# Designing a minibinder for a Bacillota SET domain protein

An arginine on one of the target's strands meets the starting binder in three ways: nonpolar packing, a salt bridge and a hydrogen bond to the binder's backbone. The target is a SET domain-containing protein from Bacillota, and the binder is a 67-residue miniprotein.

Target: MRPIIMKNTEKYGRGIFANRNIKKGEFIEEAPVIVISKTEWKLMKKSVLSNYVFRWGEDKALALGYGSLYNHSYTPNARYLTNIEKQSIDFYAREDIQEKEEITVNYNGDPKDQSPVWFEVIE

Starting binder: MNEKLAEIARAVIEFYEKHKDKMSPEAKELVAKVKKNGGGDVYAVFDADDLLFEEAKRNGLEFPLIQ

Predicted complex (target, then binder):
């Protein structure tokens, strides 16, 4: 059984939720990515993809699986980390997460980073 | 092991060693766990990262953020 499930929410649209209790430090998801070179990104940056891509060095990455669907929080219960070798974004729990609780990440990467995310998009 | 976990672990260890005279006994214990497992103990790495960030703030020190 996968430890996560996507649900539609009233407040934030789609979100990713714990499907069982998840322990602090537990690996949640290896989300494979499609890497978009910085040259190609120049052609695509005015598209809906700009709401979903991750930084990938100087490039961008679109995460598959549920990887692009986690919502943002400045008090996240999870952290994502790029995995260049596997071409994935790996998600880990920062705290115990109870079943049915939403799993959130800081879109800046580091959970402690309080930098503004882009003003018009909080996804 | 995710390469970024090793990077975070290294940053935690380096910060602690540079500033250990200002760090708590709790920080010492967490960093020892991080050193022991080389970043493989995700729980310890995340705990140490959070704690050292807070202790850096209390001492007017800058702690690295890793994206």
């Amino acid at each position: 059984m996968r430890p996560i499930i996507m649900k539609n929410t009233e407040k934030y649209g789609r979100g990713i939720f714990a499907n069982r209790n998840i322990k602090k430090g537990e690996f949640i998801e290896e989300a494979p990515v499609i890497v978009i070179s910085k040259t190609e990104w120049k052609l695509m940056k005015k598209s809906v993809l700009s709401n979903y891509v991750f930084r990938w060095g100087e490039d961008k990455a679109l995460a598959l699986g549920y990887g692009s669907l986690y919502n943002h929080s400045y008090t996240p219960n999870a952290r994502y980390l790029t995995n260049i070798e596997k071409q994935s974004i790996d998600f880990y729990a920062r705290e115990d997460i109870q079943e049915k609780e939403e799993i959130t990440v800081n879109y800046n990467g580091d959970p402690k980073d309080q930098s503004p995310v882009w003003f018009e998009v909080i996804e | 092991m995710n390469e970024k976990l090793a990077e975070i672990a290294r940053a935690v260890i380096e910060f602690y060693e540079k500033h250990k005279d200002k760090m708590s006994p709790e920080a010492k214990e967490l960093v020892a766990k991080v050193k022991k497992n080389g970043g493989g103990d995700v729980y310890a790495v995340f705990d140490a990262d959070d704690l050292l960030f807070e202790e850096a703030k209390r001492n007017g020190l800058e702690f690295p953020l890793i994206q």

Every structure and every change in binding here is computed rather than measured. Each mutant is compared with the parent, the best design so far. Substituted residues belong to the binder, and the partners they touch belong to the target.

## 1. Val12Ala and Pro25Glu

Val12 in helix 1 and Pro25 in helix 2 make no steady target contact. Are Val12Ala and Pro25Glu tolerated without loss of affinity?

Prediction: Yes, and affinity even improves. Neither new residue engages the target, so contacts do not explain the gain, and neither substitution can be credited alone. This mutant becomes the parent.

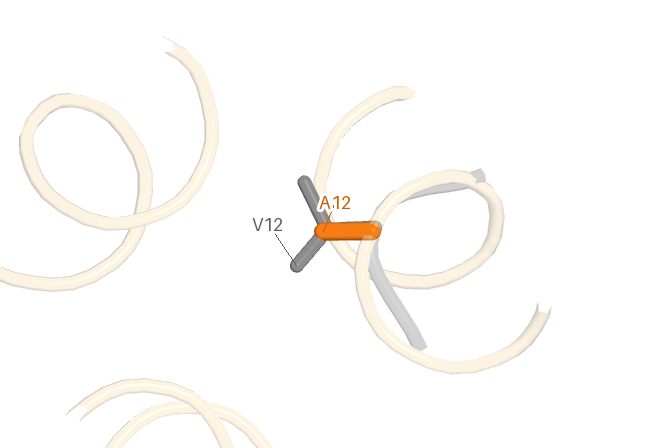
Val12Ala, with the old side chain gray and the new one orange; target residues, blue in these close-ups, are too distant to appear. Only one of the repeated predictions is pictured each time, with dashes for its possible hydrogen bonds; the text counts only contacts that most of the models share.

## 2. Asn2Tyr and Lys4Ile

Asn2, in the opening loop, hydrogen-bonds to Asp90 and the backbone of Leu81 and Thr82. Both it and helix 1's Lys4 rest against Leu81. Do Asn2Tyr and Lys4Ile tend to improve or spoil binding?

Prediction: They spoil it badly. No reliable binding arrangement emerges. Tyrosine may be too bulky for asparagine's polar niche, though either substitution could be responsible.

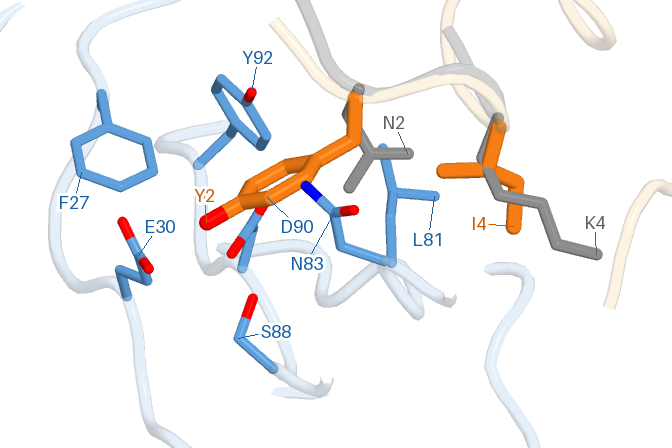
Asn2Tyr and Lys4Ile laid onto the parent's pose, near the target's Leu81, Asp90 and Tyr92.

## 3. Ile8Val and Phe46Arg

Ile8 in helix 1 touches Arg79, while Phe46 in helix 3 lies against Arg79, Tyr92, Ala93 and Arg94. Do Ile8Val and Phe46Arg weaken or strengthen the grip?

Prediction: They weaken it greatly, leaving the binder's placement uncertain. A positive charge between two target arginines is a plausible cause, but the shorter valine may contribute.

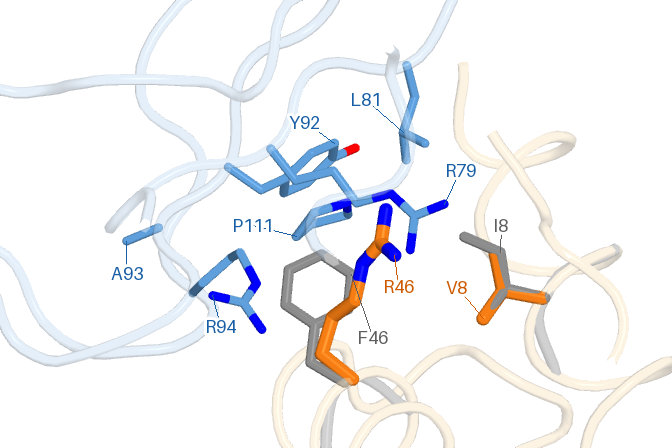
Ile8Val and Phe46Arg laid onto the parent's pose, near the target's Arg79, Tyr92 and Arg94.

## 4. Lys18Ala

Lys18, in helix 1, has no lasting target contact. What is Lys18Ala likely to do to binding?

Prediction: Likely nothing. Alanine also stays clear of the target, which suggests the interface has no use for this charge. The parent stays.

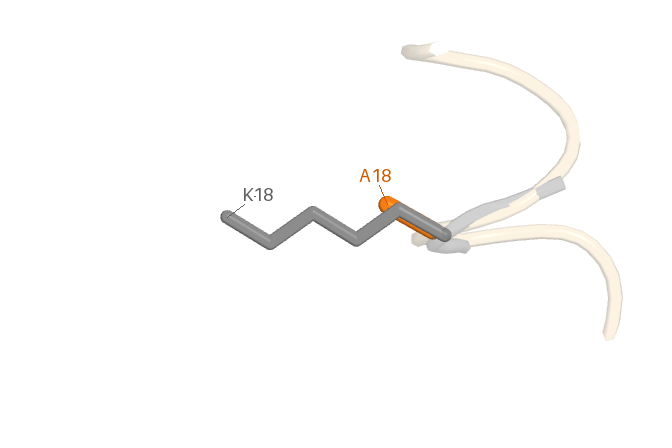
Lys18Ala, with no target residue close enough to draw.

## 5. Gly40Arg

Gly40 sits in a loop without a regular target partner. Can the binder take Gly40Arg without losing affinity?

Prediction: Yes, with affinity about unchanged. Arginine finds no partner either, and although the binder's Ile8 now reaches Leu81, there is no clear benefit. The substitution is not kept.

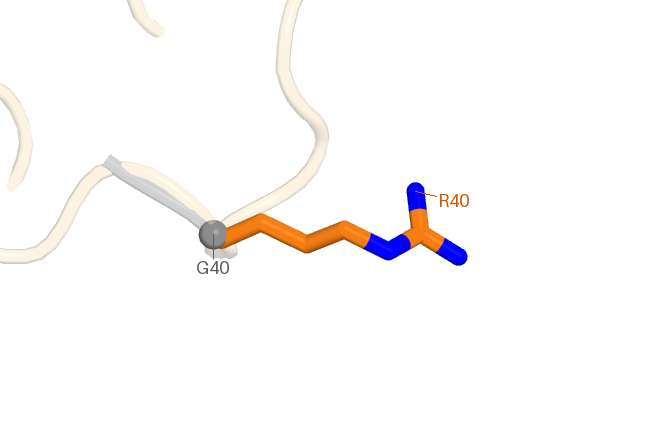
Gly40Arg, with no target residue within drawing range.

## 6. Lys22Glu and Asp49Met

Lys22 in helix 1 makes no steady contact. Asp49 in helix 3 forms salt bridges with Arg79 and Lys112, despite the like charge of the target's Asp110 nearby. Do Lys22Glu and Asp49Met help or harm binding?

Prediction: They harm it severely, and no dependable complex forms. Methionine cannot make salt bridges, so it is the likelier culprit, though it is not tested alone.

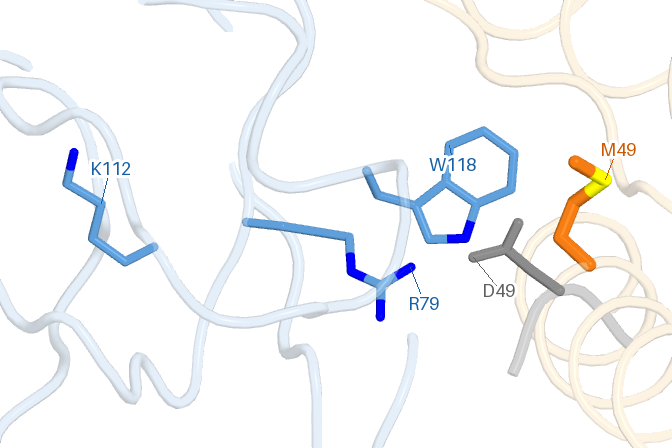
Asp49Met near the target's Arg79, Lys112 and Trp118.

## 7. Val42Leu

Val42, in helix 3, nestles against Gly25 and Tyr92. Does Val42Leu loosen or tighten the grip?

Prediction: It loosens it greatly. Leucine keeps both partners, but the binder's Phe46 loses Ala93, and its Asn2 loses the bond to Leu81's backbone. The space probably suits valine so closely that one extra carbon nudges the binder aside.

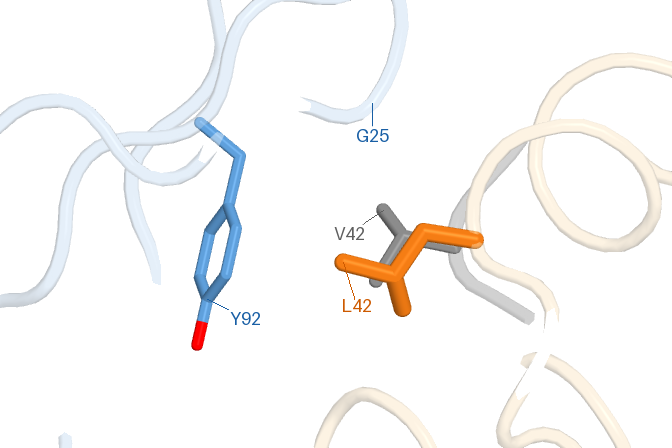
Val42Leu beside the target's Gly25 and Tyr92.

## 8. Leu65Lys

Leu65, in the tail loop, lies against Asp110, Lys112 and Asp113. What might Leu65Lys do to binding?

Prediction: Likely diminish it sharply. Lysine touches both aspartates without forming a salt bridge, and loses Lys112. Leucine probably suits the hydrocarbon stem of that target lysine, whereas a second positive charge repels it.

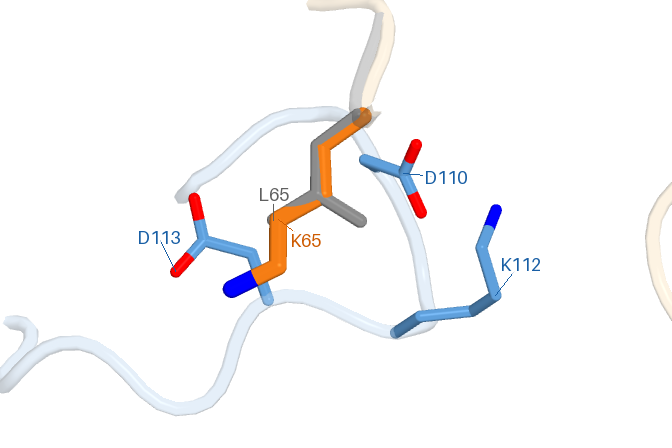
Leu65Lys among the target's Asp110, Lys112 and Asp113.

## 9. Asp50Lys

Asp50, in helix 3, forms a salt bridge with Arg94. Is Asp50Lys tolerated without loss of affinity?

Prediction: No, much affinity is lost. Lysine finds no steady partner, and the binder's neighboring Asp49 loses its bridge to Arg79. A new hydrogen bond from the binder's Gln67 to Asp113 does not compensate. Reversing the charge probably unsettles helix 3 on this basic surface.

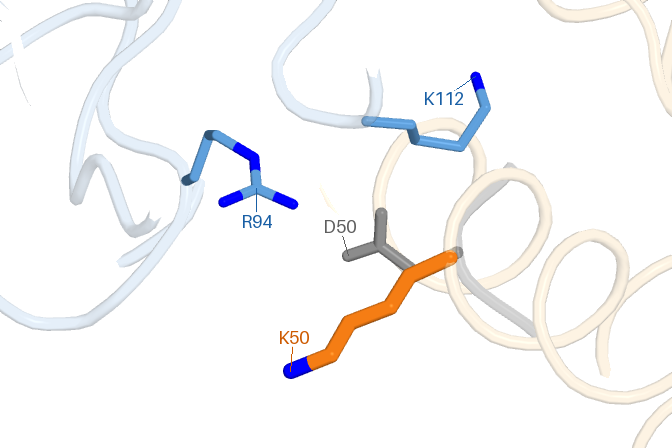
Asp50Lys near the target's Arg94 and Lys112.

## 10. Ile66Asn and Gln67Met

In the tail, Ile66 hydrogen-bonds through its backbone to Arg79 and Asp110, and Gln67 touches Arg55. Do Ile66Asn and Gln67Met tend to improve or spoil binding?

Prediction: They spoil it badly, and the binder has no convincing position. Asparagine could in principle make the same backbone bonds, so isoleucine may help hold the tail in shape. Losing glutamine's polar tip could also matter.

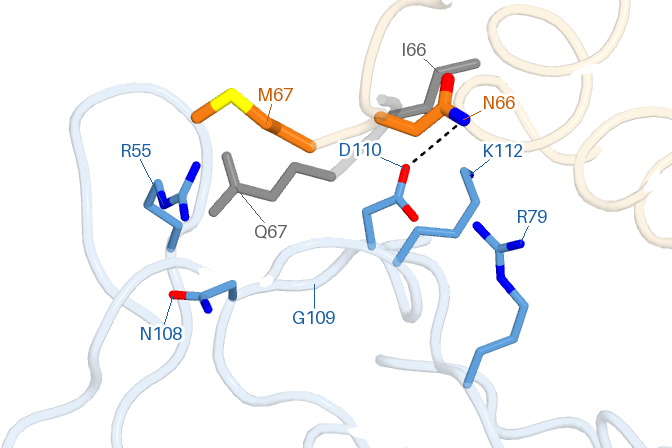
Ile66Asn and Gln67Met near the target's Arg55, Arg79 and Asp110.

## 11. Phe53Arg

Phe53, in helix 3, leans on Lys112. Does Phe53Arg weaken or strengthen the hold?

Prediction: It weakens it greatly. Arginine leaves Lys112 and only grazes Asp110. Elsewhere, the binder's Ile8 and Phe46 pick up Leu81 while losing Arg79 and Ala93 respectively. Replacing a ring with a positive charge beside a lysine seems to shift the whole interface.

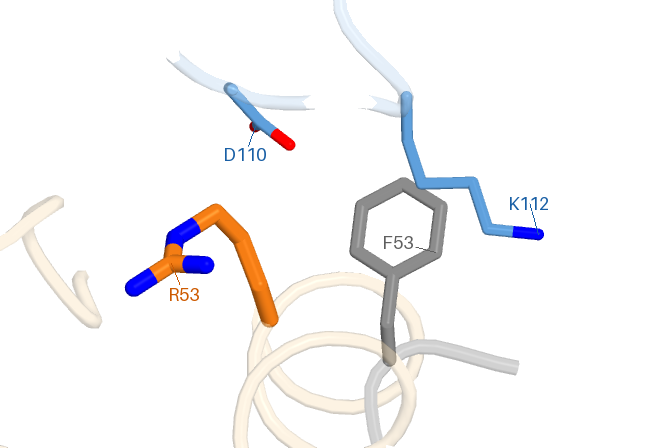
Phe53Arg near the target's Asp110 and Lys112.

## 12. Glu3Asp and Leu5Tyr

In helix 1, Glu3 lies near the similarly charged Glu85, and Leu5 fits against Leu81 and Tyr92. What are Glu3Asp and Leu5Tyr likely to do?

Prediction: Likely diminish binding drastically, with no trustworthy docking left. Aspartate preserves the charge, so suspicion falls on tyrosine crowding a leucine-sized space, although the pair cannot be separated.

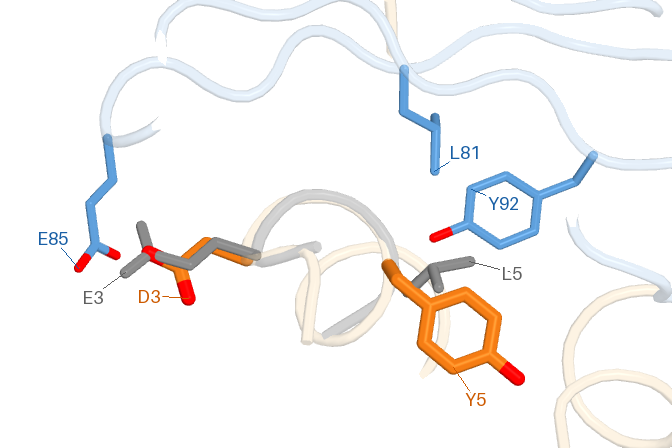
Glu3Asp and Leu5Tyr near the target's Leu81, Glu85 and Tyr92.

## 13. Lys4Ala

Lys4 rests on Leu81 at the start of helix 1. Does affinity survive Lys4Ala?

Prediction: No, it falls steeply. Alanine still touches Leu81, but the binder's Asn2 loses both its packing and its backbone bond there. Lysine's long stem may help seat this end of the binder, a job that isoleucine in mutant 2 might also do poorly.

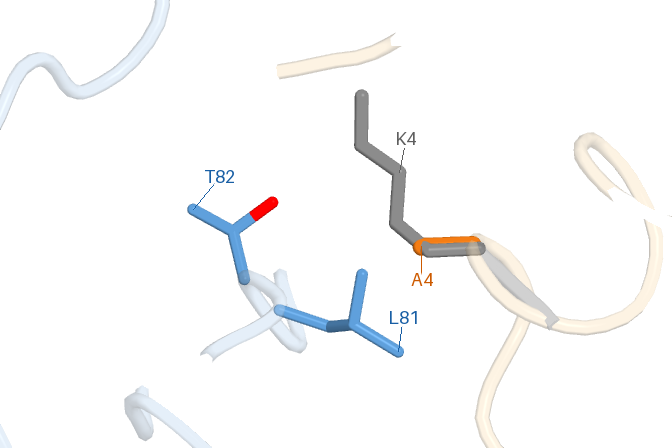
Lys4Ala beside the target's Leu81 and Thr82.

## 14. Phe46Asn and Asp49Asn

On helix 3, Phe46 covers Arg79, Tyr92, Ala93 and Arg94, while Asp49 bridges Arg79 and Lys112. Do Phe46Asn and Asp49Asn improve or spoil binding?

Prediction: They spoil it severely, and no credible complex remains. A broad ring and a negative charge disappear together, and either loss could suffice.

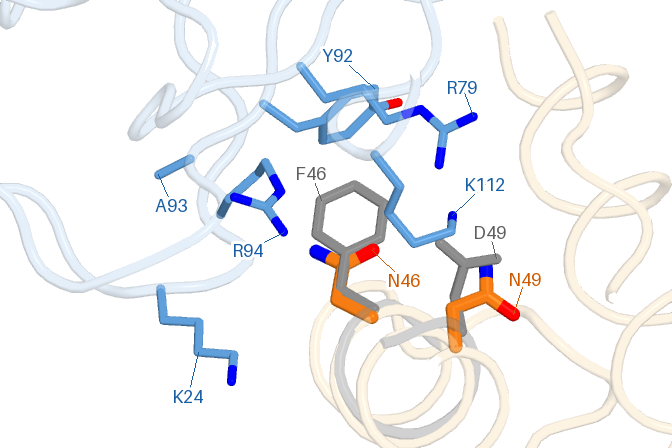
Phe46Asn and Asp49Asn laid onto the parent's pose, near the target's Arg79, Tyr92, Arg94 and Lys112.

## 15. Phe63Met and Ile66Asn

In the tail, Phe63 presses against Lys112, and Ile66's backbone bonds to Arg79 and Asp110. Do Phe63Met and Ile66Asn slacken or strengthen the grip?

Prediction: They slacken it greatly. Methionine makes no steady contact, and asparagine keeps only the bond to Asp110. The binder's Ile8 also loses Arg79. Both substitutions may loosen the tail, and Ile66Asn, shared with mutant 10, is suspect without being isolated.

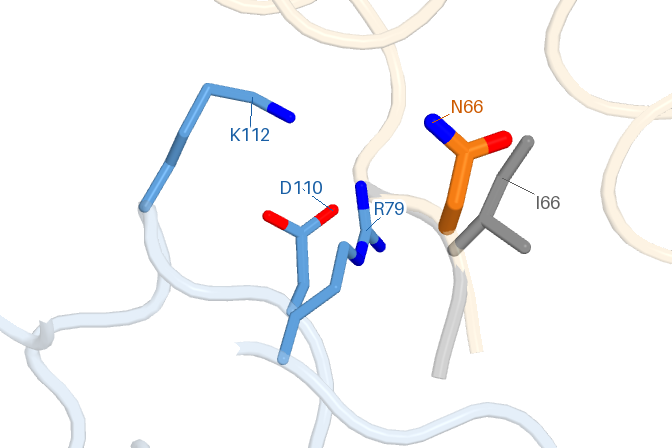
Ile66Asn near the target's Arg79, Asp110 and Lys112.

## 16. Tyr43Glu

Tyr43, in helix 3, lies against Lys24. What is Tyr43Glu likely to do to binding?

Prediction: Likely enhance it. Glutamate still touches Lys24, the binder's Ile8 gains Leu81, and its Glu3 no longer sits near Glu85. No new salt bridge appears, but a negative charge plausibly suits the neighboring lysine. This mutant becomes the parent.

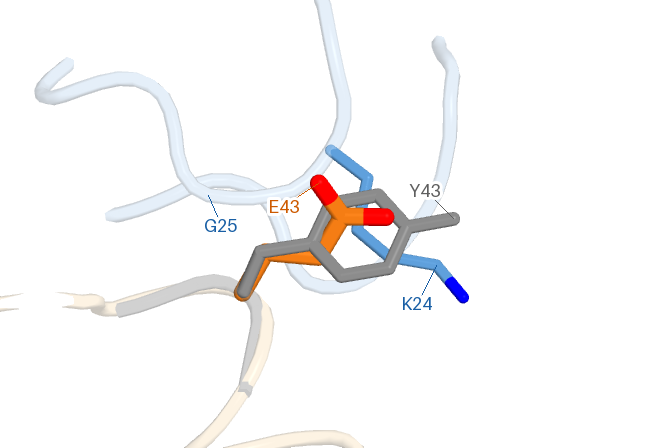
Tyr43Glu beside the target's Lys24 and Gly25.

## 17. Asn2Glu and Phe53Tyr

Asn2 touches Leu81 and hydrogen-bonds to Asp90 and Thr82's backbone, while Phe53 leans on Lys112. Are Asn2Glu and Phe53Tyr tolerated without loss of affinity?

Prediction: No, the loss is large. Tyrosine keeps the Lys112 contact. Glutamate gives up asparagine's hydrogen bonds, makes one to Tyr92 and brings its charge against Asp90. That repulsion is the likelier cause, though the added tyrosine hydroxyl is not cleared.

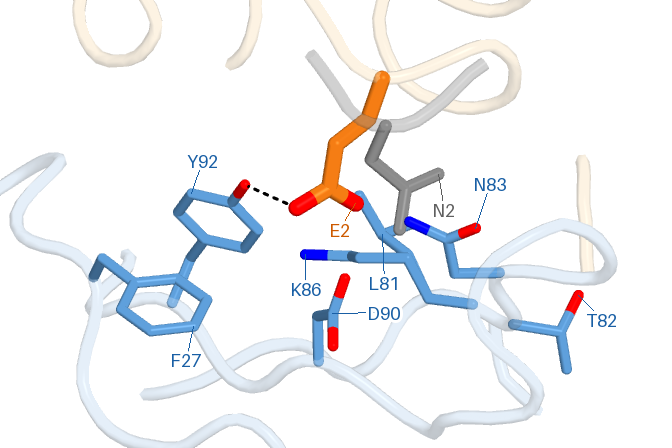
Asn2Glu near the target's Leu81, Thr82, Asp90 and Tyr92.

## What this target wants from a binder

The best design is mutant 16, carrying Val12Ala, Pro25Glu and Tyr43Glu. Its modelled interface is confident, and its predicted binding is far better than the starting binder's.

Final binder: MNEKLAEIARAAIEFYEKHKDKMSEEAKELVAKVKKNGGGDVEAVFDADDLLFEEAKRNGLEFPLIQ

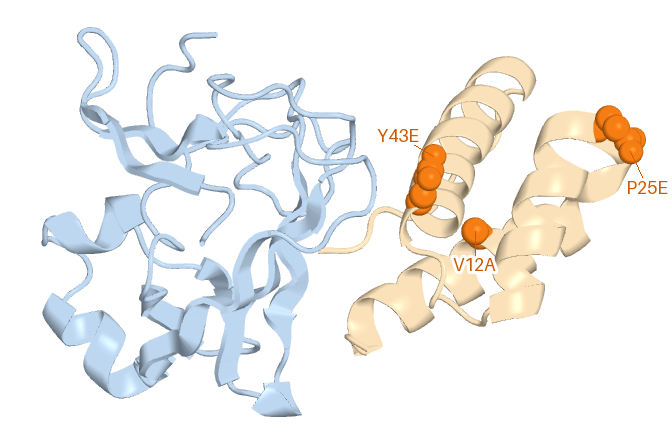
The final complex, with the target pale blue, the binder pale orange and the side chains that differ from the start as orange spheres.

The predictions favor an acidic helix 3: Glu43 and Asp47 toward the target's Lys24, Asp49 toward Arg79 and Lys112, and Asp50 toward Arg94. They also favor closely fitted nonpolar side chains, with the binder's Leu5, Ile8, Val42 and Phe46 covering the surface around the target's Leu81, Tyr92 and Arg79. The binder's Phe53, Phe63 and Leu65 gather around the target's Lys112.

At the binder's ends, they favor a small neutral hydrogen-bonder at position 2, a long side chain such as lysine at 4, and a tail retaining Ile66 and Gln67. The evidence is firmest at binder positions 4, 42, 43, 50, 53 and 65, where single substitutions isolate the effect. Asp47 is never varied, and the other interface positions change only in pairs.

The predictions argue against positive charge facing the target's Arg94 or Lys112, extra bulk at binder position 42 and trimming position 4 to alanine. Less certainly, they discourage an acid beside the target's Asp90, a bulky ring at binder position 5 and polar replacements for the binder's Phe46.